Mutating a minibinder against a secreted protein from Actinomycetes

Target, an Actinomycetes secreted protein or one domain of it: MAEHTYRVMVRGRFTDLDDAGRARLLAEVDRHGVLTNGFSEQGALSYDRALDFFSYRVQFRAEVADDDRAVRDRALGLAARAVEEFGVDFRDLRASATDVDLMKVNRPKRRA

Starting binder: SDKEEYRRKYVPSARNDLEELKEALGPDDPEVKEFERLLDEFEAIAENPSEEDLKKLDELFDEIDDQFFRLVIKAQQ

Computed backbone of the complex, before any changes:
Amino acid sequence: MAEHTYRVMVRGRFTDLDDAGRARLLAEVDRHGVLTNGFSEQGALSYDRALDFFSYRVQFRAEVADDDRAVRDRALGLAARAVEEFGVDFRDLRASATDVDLMKVNRPKRRA
Amino acid sequence: SDKEEYRRKYVPSARNDLEELKEALGPDDPEVKEFERLLDEFEAIAENPSEEDLKKLDELFDEIDDQFFRLVIKAQQ
Repeated sequence: MAEHTYRVMVRGRFTDLDDAGRARLLAEVDRHGVLTNGFSEQGALSYDRALDFFSYRVQFRAEVADDDRAVRDRALGLAARAVEEFGVDFRDLRASATDVDLMKVNRPKRRA
Repeated sequence: SDKEEYRRKYVPSARNDLEELKEALGPDDPEVKEFERLLDEFEAIAENPSEEDLKKLDELFDEIDDQFFRLVIKAQQ
């Protein structure tokens, strides 16, 4: 059983923000800068004062599979939960994953 | 339409991201320059797109999103 470290970014947009939702997001906006938080197992939501779009970054270990659907689905759920904690609606979620272990590994195949 | 509104709102948001990435990585970073180039092309096409342009806009959006992901990883060292 092999596990790799995956970094996943989820992009989405806020929708139907009312004044209360905008106020909640703006109250914390300085903690959610695009480069304020990186990829971590805790997860981090980023957005700016325009309150149109957000990104969510998370890193975790997962079993290697034929594709990254399970990894992307896990991150999508985490991102949705993070936005729901602000009590606001969102739409158009999409996830991109990269396998950190494959990025680091040059696999020299040497057969003696 | 919803897609036209999306694009109009997306460009300013992506430009804000670009400015933060320029500050973090330098405006002459080749990958920052590529993000800027893709966004310039997207903005130019999105102003009054033909039906053929809609597919190009979708492709550019995916490329911009992928470039952004790589740049965020790079900015973390």

All structures and binding changes described here are computed predictions, not experimental observations.

Trial 1. Problem: What does Ser13Tyr, in the binder's first helix, do? Solution: Predicted binding is greatly improved, and this design becomes the running best. Serine touches only target Phe53, whereas tyrosine also reaches Arg11. The larger ring probably covers more of this strand surface, although binder Asp2 and Tyr6 lose contacts.

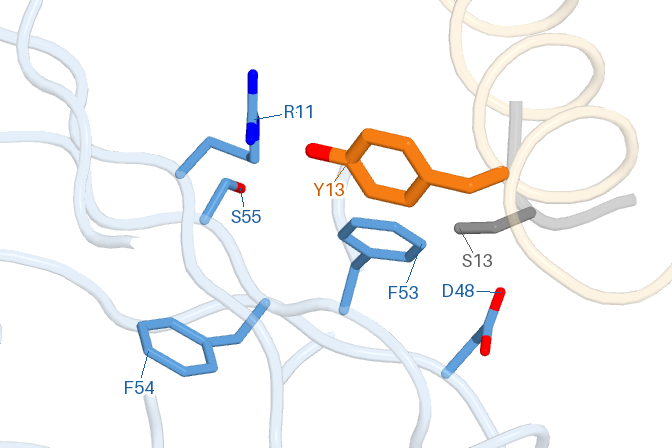
Ser13Tyr near target Arg11 and Phe53, with the old side chain gray, the new one orange and target residues blue. Each close-up shows one of several predicted models, with close polar atoms joined by dashes; only those that persist from model to model count as bonds in the text.

Trial 2. Problem: How does Glu20Ser, further along that helix, fare? Solution: Predicted binding is essentially unchanged, so Glu20 stays. Glutamate lies against target Val34 and Leu35 and pairs with Arg57, while serine only grazes Val34. That salt bridge seems to contribute little.

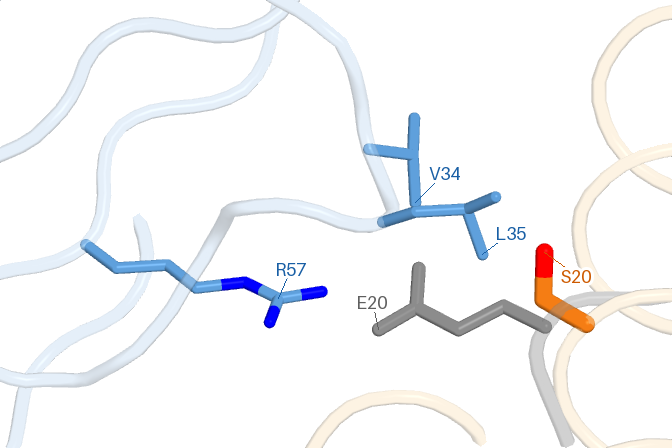
Glu20Ser beside target Val34, Leu35 and Arg57.

Trial 3. Problem: What follows from Phe69Gly and Gln76Glu in the binder's third helix? Solution: The pair is expected to hurt badly and is dropped. Phenylalanine covers a patch including target Met9, Phe39 and Ser96 through Thr98, which glycine leaves almost bare. Glu76 gains a salt bridge to target Arg7, but the lost packing plausibly outweighs it.

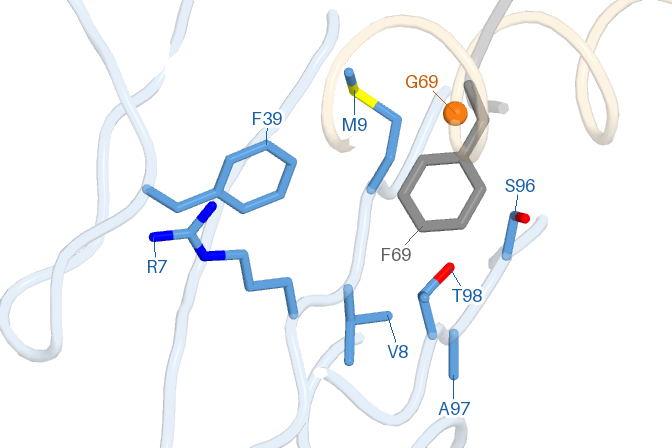
Phe69Gly over target Met9, Phe39 and Ser96.

Trial 4. Problem: What happens with Tyr13Ser and Phe69Asn? Solution: Predicted binding is sharply reduced, and neither is kept. Ser13 hydrogen-bonds to target Asp48 but gives up Arg11 and Phe53. Polar Asn69 retains only target Met9 and Phe39, and the binder shifts. Losing either ring could contribute.

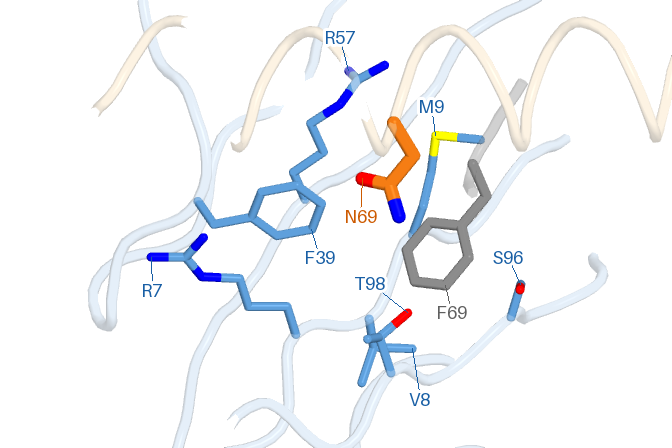
Phe69Asn among target Met9, Phe39 and Thr98.

Trial 5. Problem: What does Asp65Lys do in the third helix? Solution: It is expected to hurt severely, so Asp65 stays. Aspartate forms salt bridges with target Arg11 and Arg94, and a lysine may be repelled by both. The mutant cannot be placed reliably on the target, so its contacts are unknown.

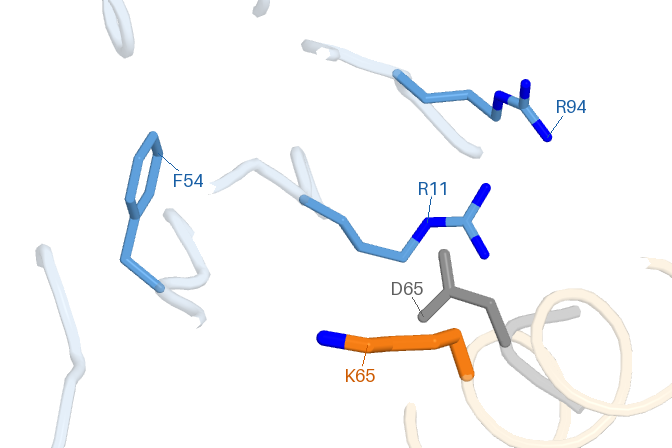
Asp65Lys near target Arg11 and Arg94.

Trial 6. Problem: How do Asp62Ile and Phe69Tyr, both in the third helix, fare? Solution: Predicted binding is greatly reduced, and both are discarded. Ile62 loses aspartate's salt bridges to target Arg11 and Arg94. Tyr69 keeps most of the ring's packing and adds hydrogen bonds to target Thr98 and the Arg7 backbone. Either the lost charge or the cost of burying a hydroxyl might be responsible.

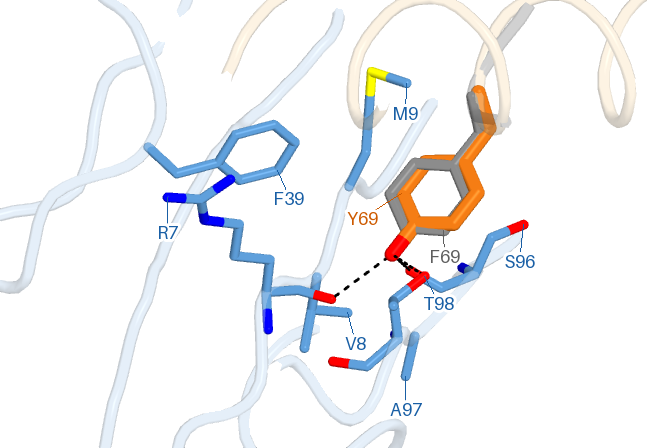
Phe69Tyr with target Arg7, Met9 and Thr98.

Trial 7. Problem: What about Asp66His with Gln76Trp, on the same helix? Solution: They are expected to hurt considerably, and the running best stands. His66 loses a salt bridge to target Arg94 and a hydrogen bond to Ser96. Trp76 trades target Phe39 for Gly38 and a backbone hydrogen bond to Arg7. Removing an acid beside the target's arginines may be costly, but the mutations are not tested separately.

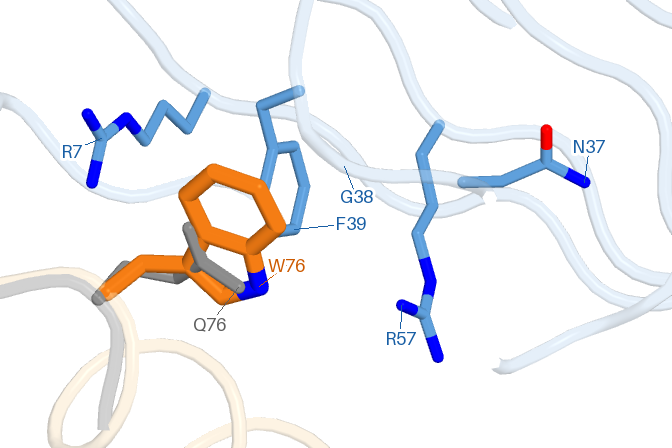
Gln76Trp near target Arg7, Gly38 and Phe39.

Trial 8. Problem: What is the effect of Ile73Leu in the third helix? Solution: Predicted binding stays about level, and Ile73 remains. Leucine keeps target Arg7, Phe39 and Thr98 but misses Met103, which suggests that this last contact is dispensable.

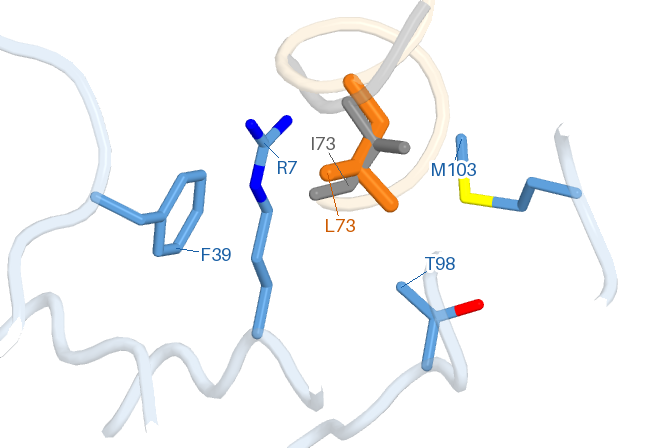
Ile73Leu beside target Arg7, Phe39, Thr98 and Met103.

Trial 9. Problem: What comes of the neighboring mutations Phe68Tyr and Phe69Trp? Solution: Predicted binding is reduced, so neither is adopted. Tyr68 keeps target Met9, reaches Arg11 and hydrogen-bonds to Arg57, while Trp69 holds most of the old patch. Binder Phe61 and Asp62 lose contacts, so the bulkier rings may disturb how the helix sits.

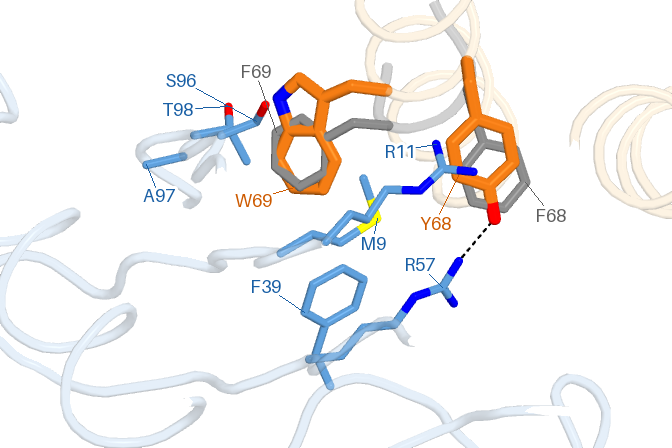
Phe68Tyr and Phe69Trp with target Met9, Arg11, Phe39 and Arg57.

Trial 10. Problem: How does Asp65Glu fare? Solution: It is expected to hurt and is set aside. The longer acid still pairs with target Arg11 but no longer with Arg94, and binder Phe61 loses target Arg11 and Phe53. Since the charge is the same, geometry is the likely cause.

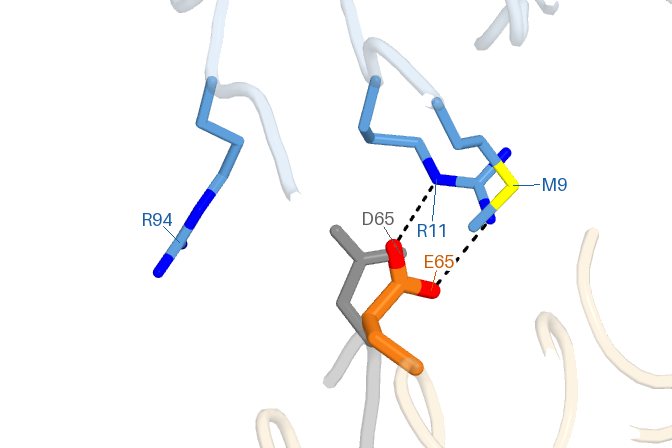
Asp65Glu near target Arg11 and Arg94.

Trial 11. Problem: What do Lys9Tyr in the first helix and Val72Phe in the third do? Solution: Predicted binding is steeply reduced, and both are dropped. Lys9 lies against target Asp52, near the like-charged Arg13, and Val72 rests on target Met9 and Phe39. The mutant has no dependable modelled placement, so crowding by the new rings is only a guess.

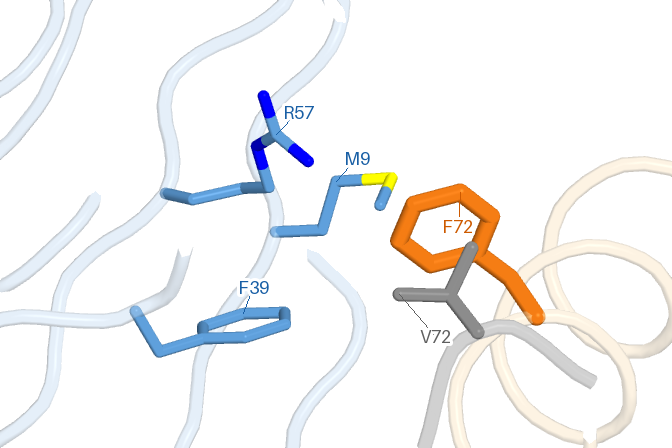
Val72Phe beside target Met9, Phe39 and Arg57.

Trial 12. Problem: What happens when first-helix Asp17Gln accompanies Phe69Leu? Solution: The pair is expected to help, and both enter the running best. Leucine preserves packing against target Met9, Phe39 and Ser96 through Thr98, giving up Arg7 and Val8. Gln17 brushes target Val34, where aspartate has no stable partner, and binder Asp2 gains salt bridges to target Arg13 and Arg91. A ring at 69 appears unnecessary, but the contacts do not settle which mutation helps.

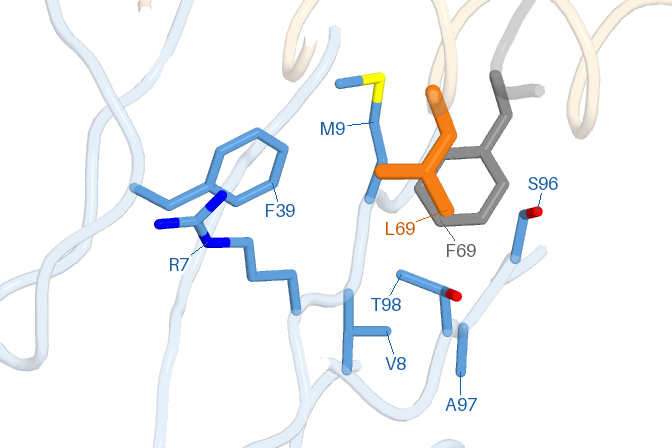
Phe69Leu over target Met9, Phe39 and Ala97.

Trial 13. Problem: What results from Phe68Trp and Ala75Tyr in the third helix? Solution: Predicted binding is much reduced, and the running best is retained. Trp68 meets target Met9 and Val34 just as phenylalanine does, while Tyr75 nearly loses alanine's contact with target Leu35. Binder Asp2 also loses its salt bridges. The added bulk may fit poorly at either site.

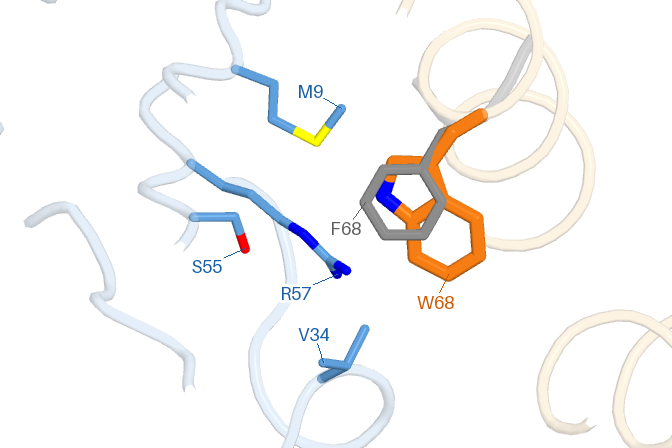
Phe68Trp near target Met9 and Val34.

Trial 14. Problem: What does Leu69Ser do? Solution: It is expected to hurt greatly, so Leu69 stays. Serine keeps only target Phe39, losing Met9 and Ser96 through Thr98. This single mutation supports the inference that the patch needs a substantial nonpolar side chain.

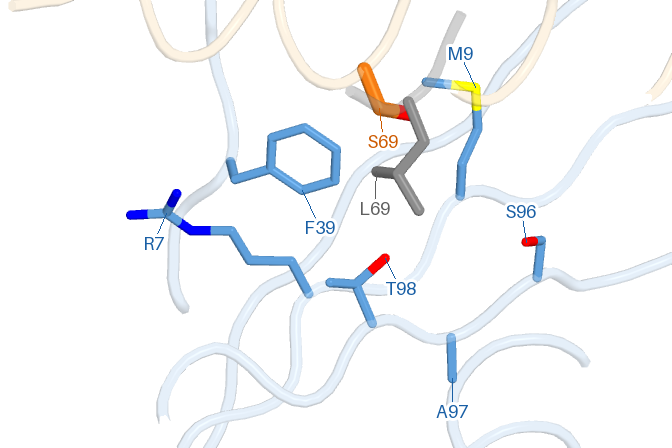
Leu69Ser among target Met9, Phe39 and Thr98.

Trial 15. Problem: How do Asp65Gln and Ile73Asn fare together? Solution: Predicted binding is strongly reduced, and neither is carried forward. Gln65 touches target Arg11 without the former salt bridge. Asn73 hydrogen-bonds to target Arg7 but leaves Phe39 and Met103. Lost nonpolar packing may matter, though the change at 65 could too.

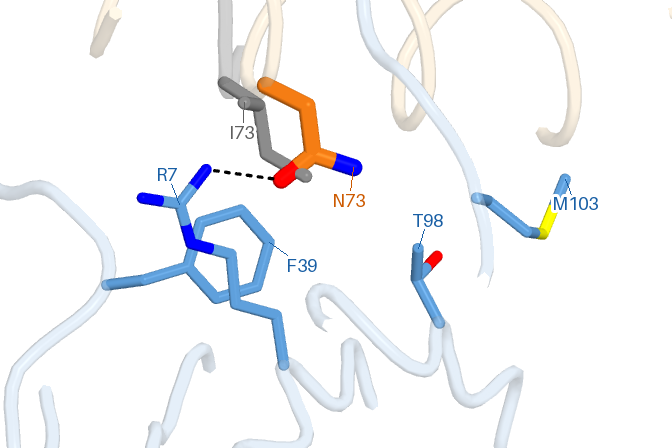
Ile73Asn with target Arg7, Phe39 and Met103.

Trial 16. Problem: What follows from Asn16Arg, Glu31Asp and Asp65Gly, one in each helix? Solution: Predicted binding is improved, and all three join the running best. Asn16 hardly reaches target Asp48, whereas arginine forms salt bridges with both Asp48 and Asp52. Binder residue 31 has no lasting target contact in either form. Gly65 gives up the bridge to target Arg11, while binder Asp58 gains one to Arg94. The new charge pairs plausibly outweigh the loss, but no mutation is isolated.

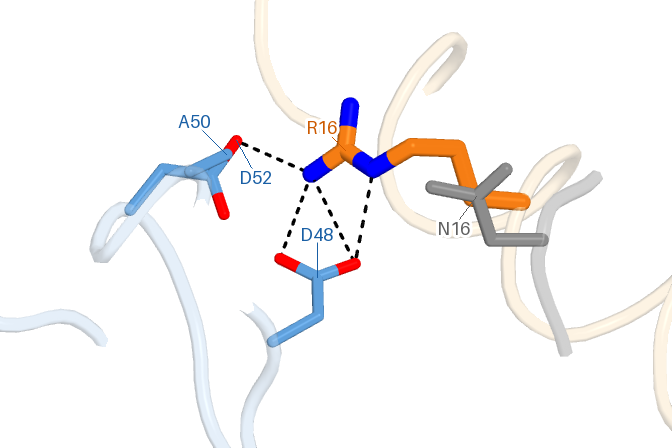
Asn16Arg beside target Asp48, Ala50 and Asp52.

Trial 17. Problem: What is the effect of Ile73Val? Solution: Predicted binding is about the same, and Ile73 is kept. The smaller valine loses target Arg7 but still rests on Phe39, apparently the more important partner.

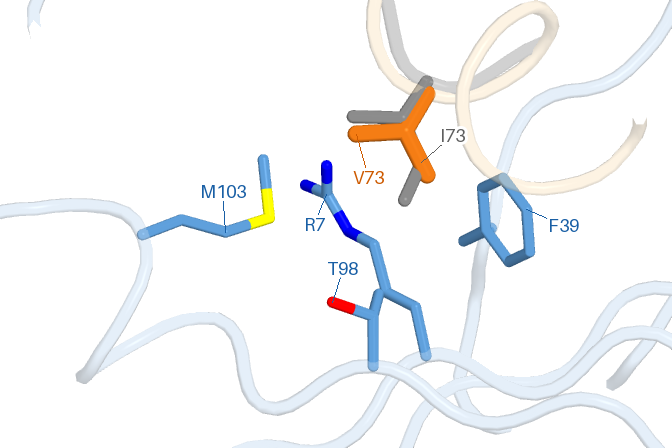
Ile73Val near target Arg7 and Phe39.

The overall best design comes from trial 16 and is predicted to bind far better than the start. It carries Ser13Tyr, Asn16Arg, Asp17Gln, Glu31Asp, Asp65Gly and Phe69Leu.

Final binder: SDKEEYRRKYVPYARRQLEELKEALGPDDPDVKEFERLLDEFEAIAENPSEEDLKKLDELFDEIGDQFLRLVIKAQQ

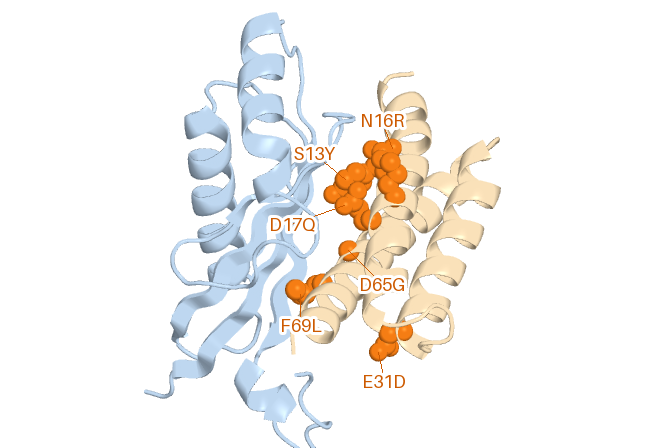
The final complex, with the target pale blue, the binder pale orange and side chains that differ from the start as orange spheres.

The predictions favor a nonpolar face on the binder's third helix, with Phe68, Leu69, Val72 and Ile73 covering the region around target Met9 and Phe39. Leucine or phenylalanine suits position 69, and isoleucine, leucine or valine suits 73. On the first helix, tyrosine at 13, against target Phe53, gives the clearest single gain, while position 20 tolerates serine.

Around this core, the predictions favor complementary charges: binder acids at 58, 62 and 66 near target Arg94 and Ser96, and probably arginine at 16 facing target Asp48 and Asp52. Binder position 65 seems to prefer a short side chain, either aspartate or, in the combination tried, glycine.

They argue against lysine or glutamate at 65 and small polar residues at 69. Larger rings at binder positions 68, 69, 72, 75 and 76 also look unfavorable, although each appears only alongside another mutation.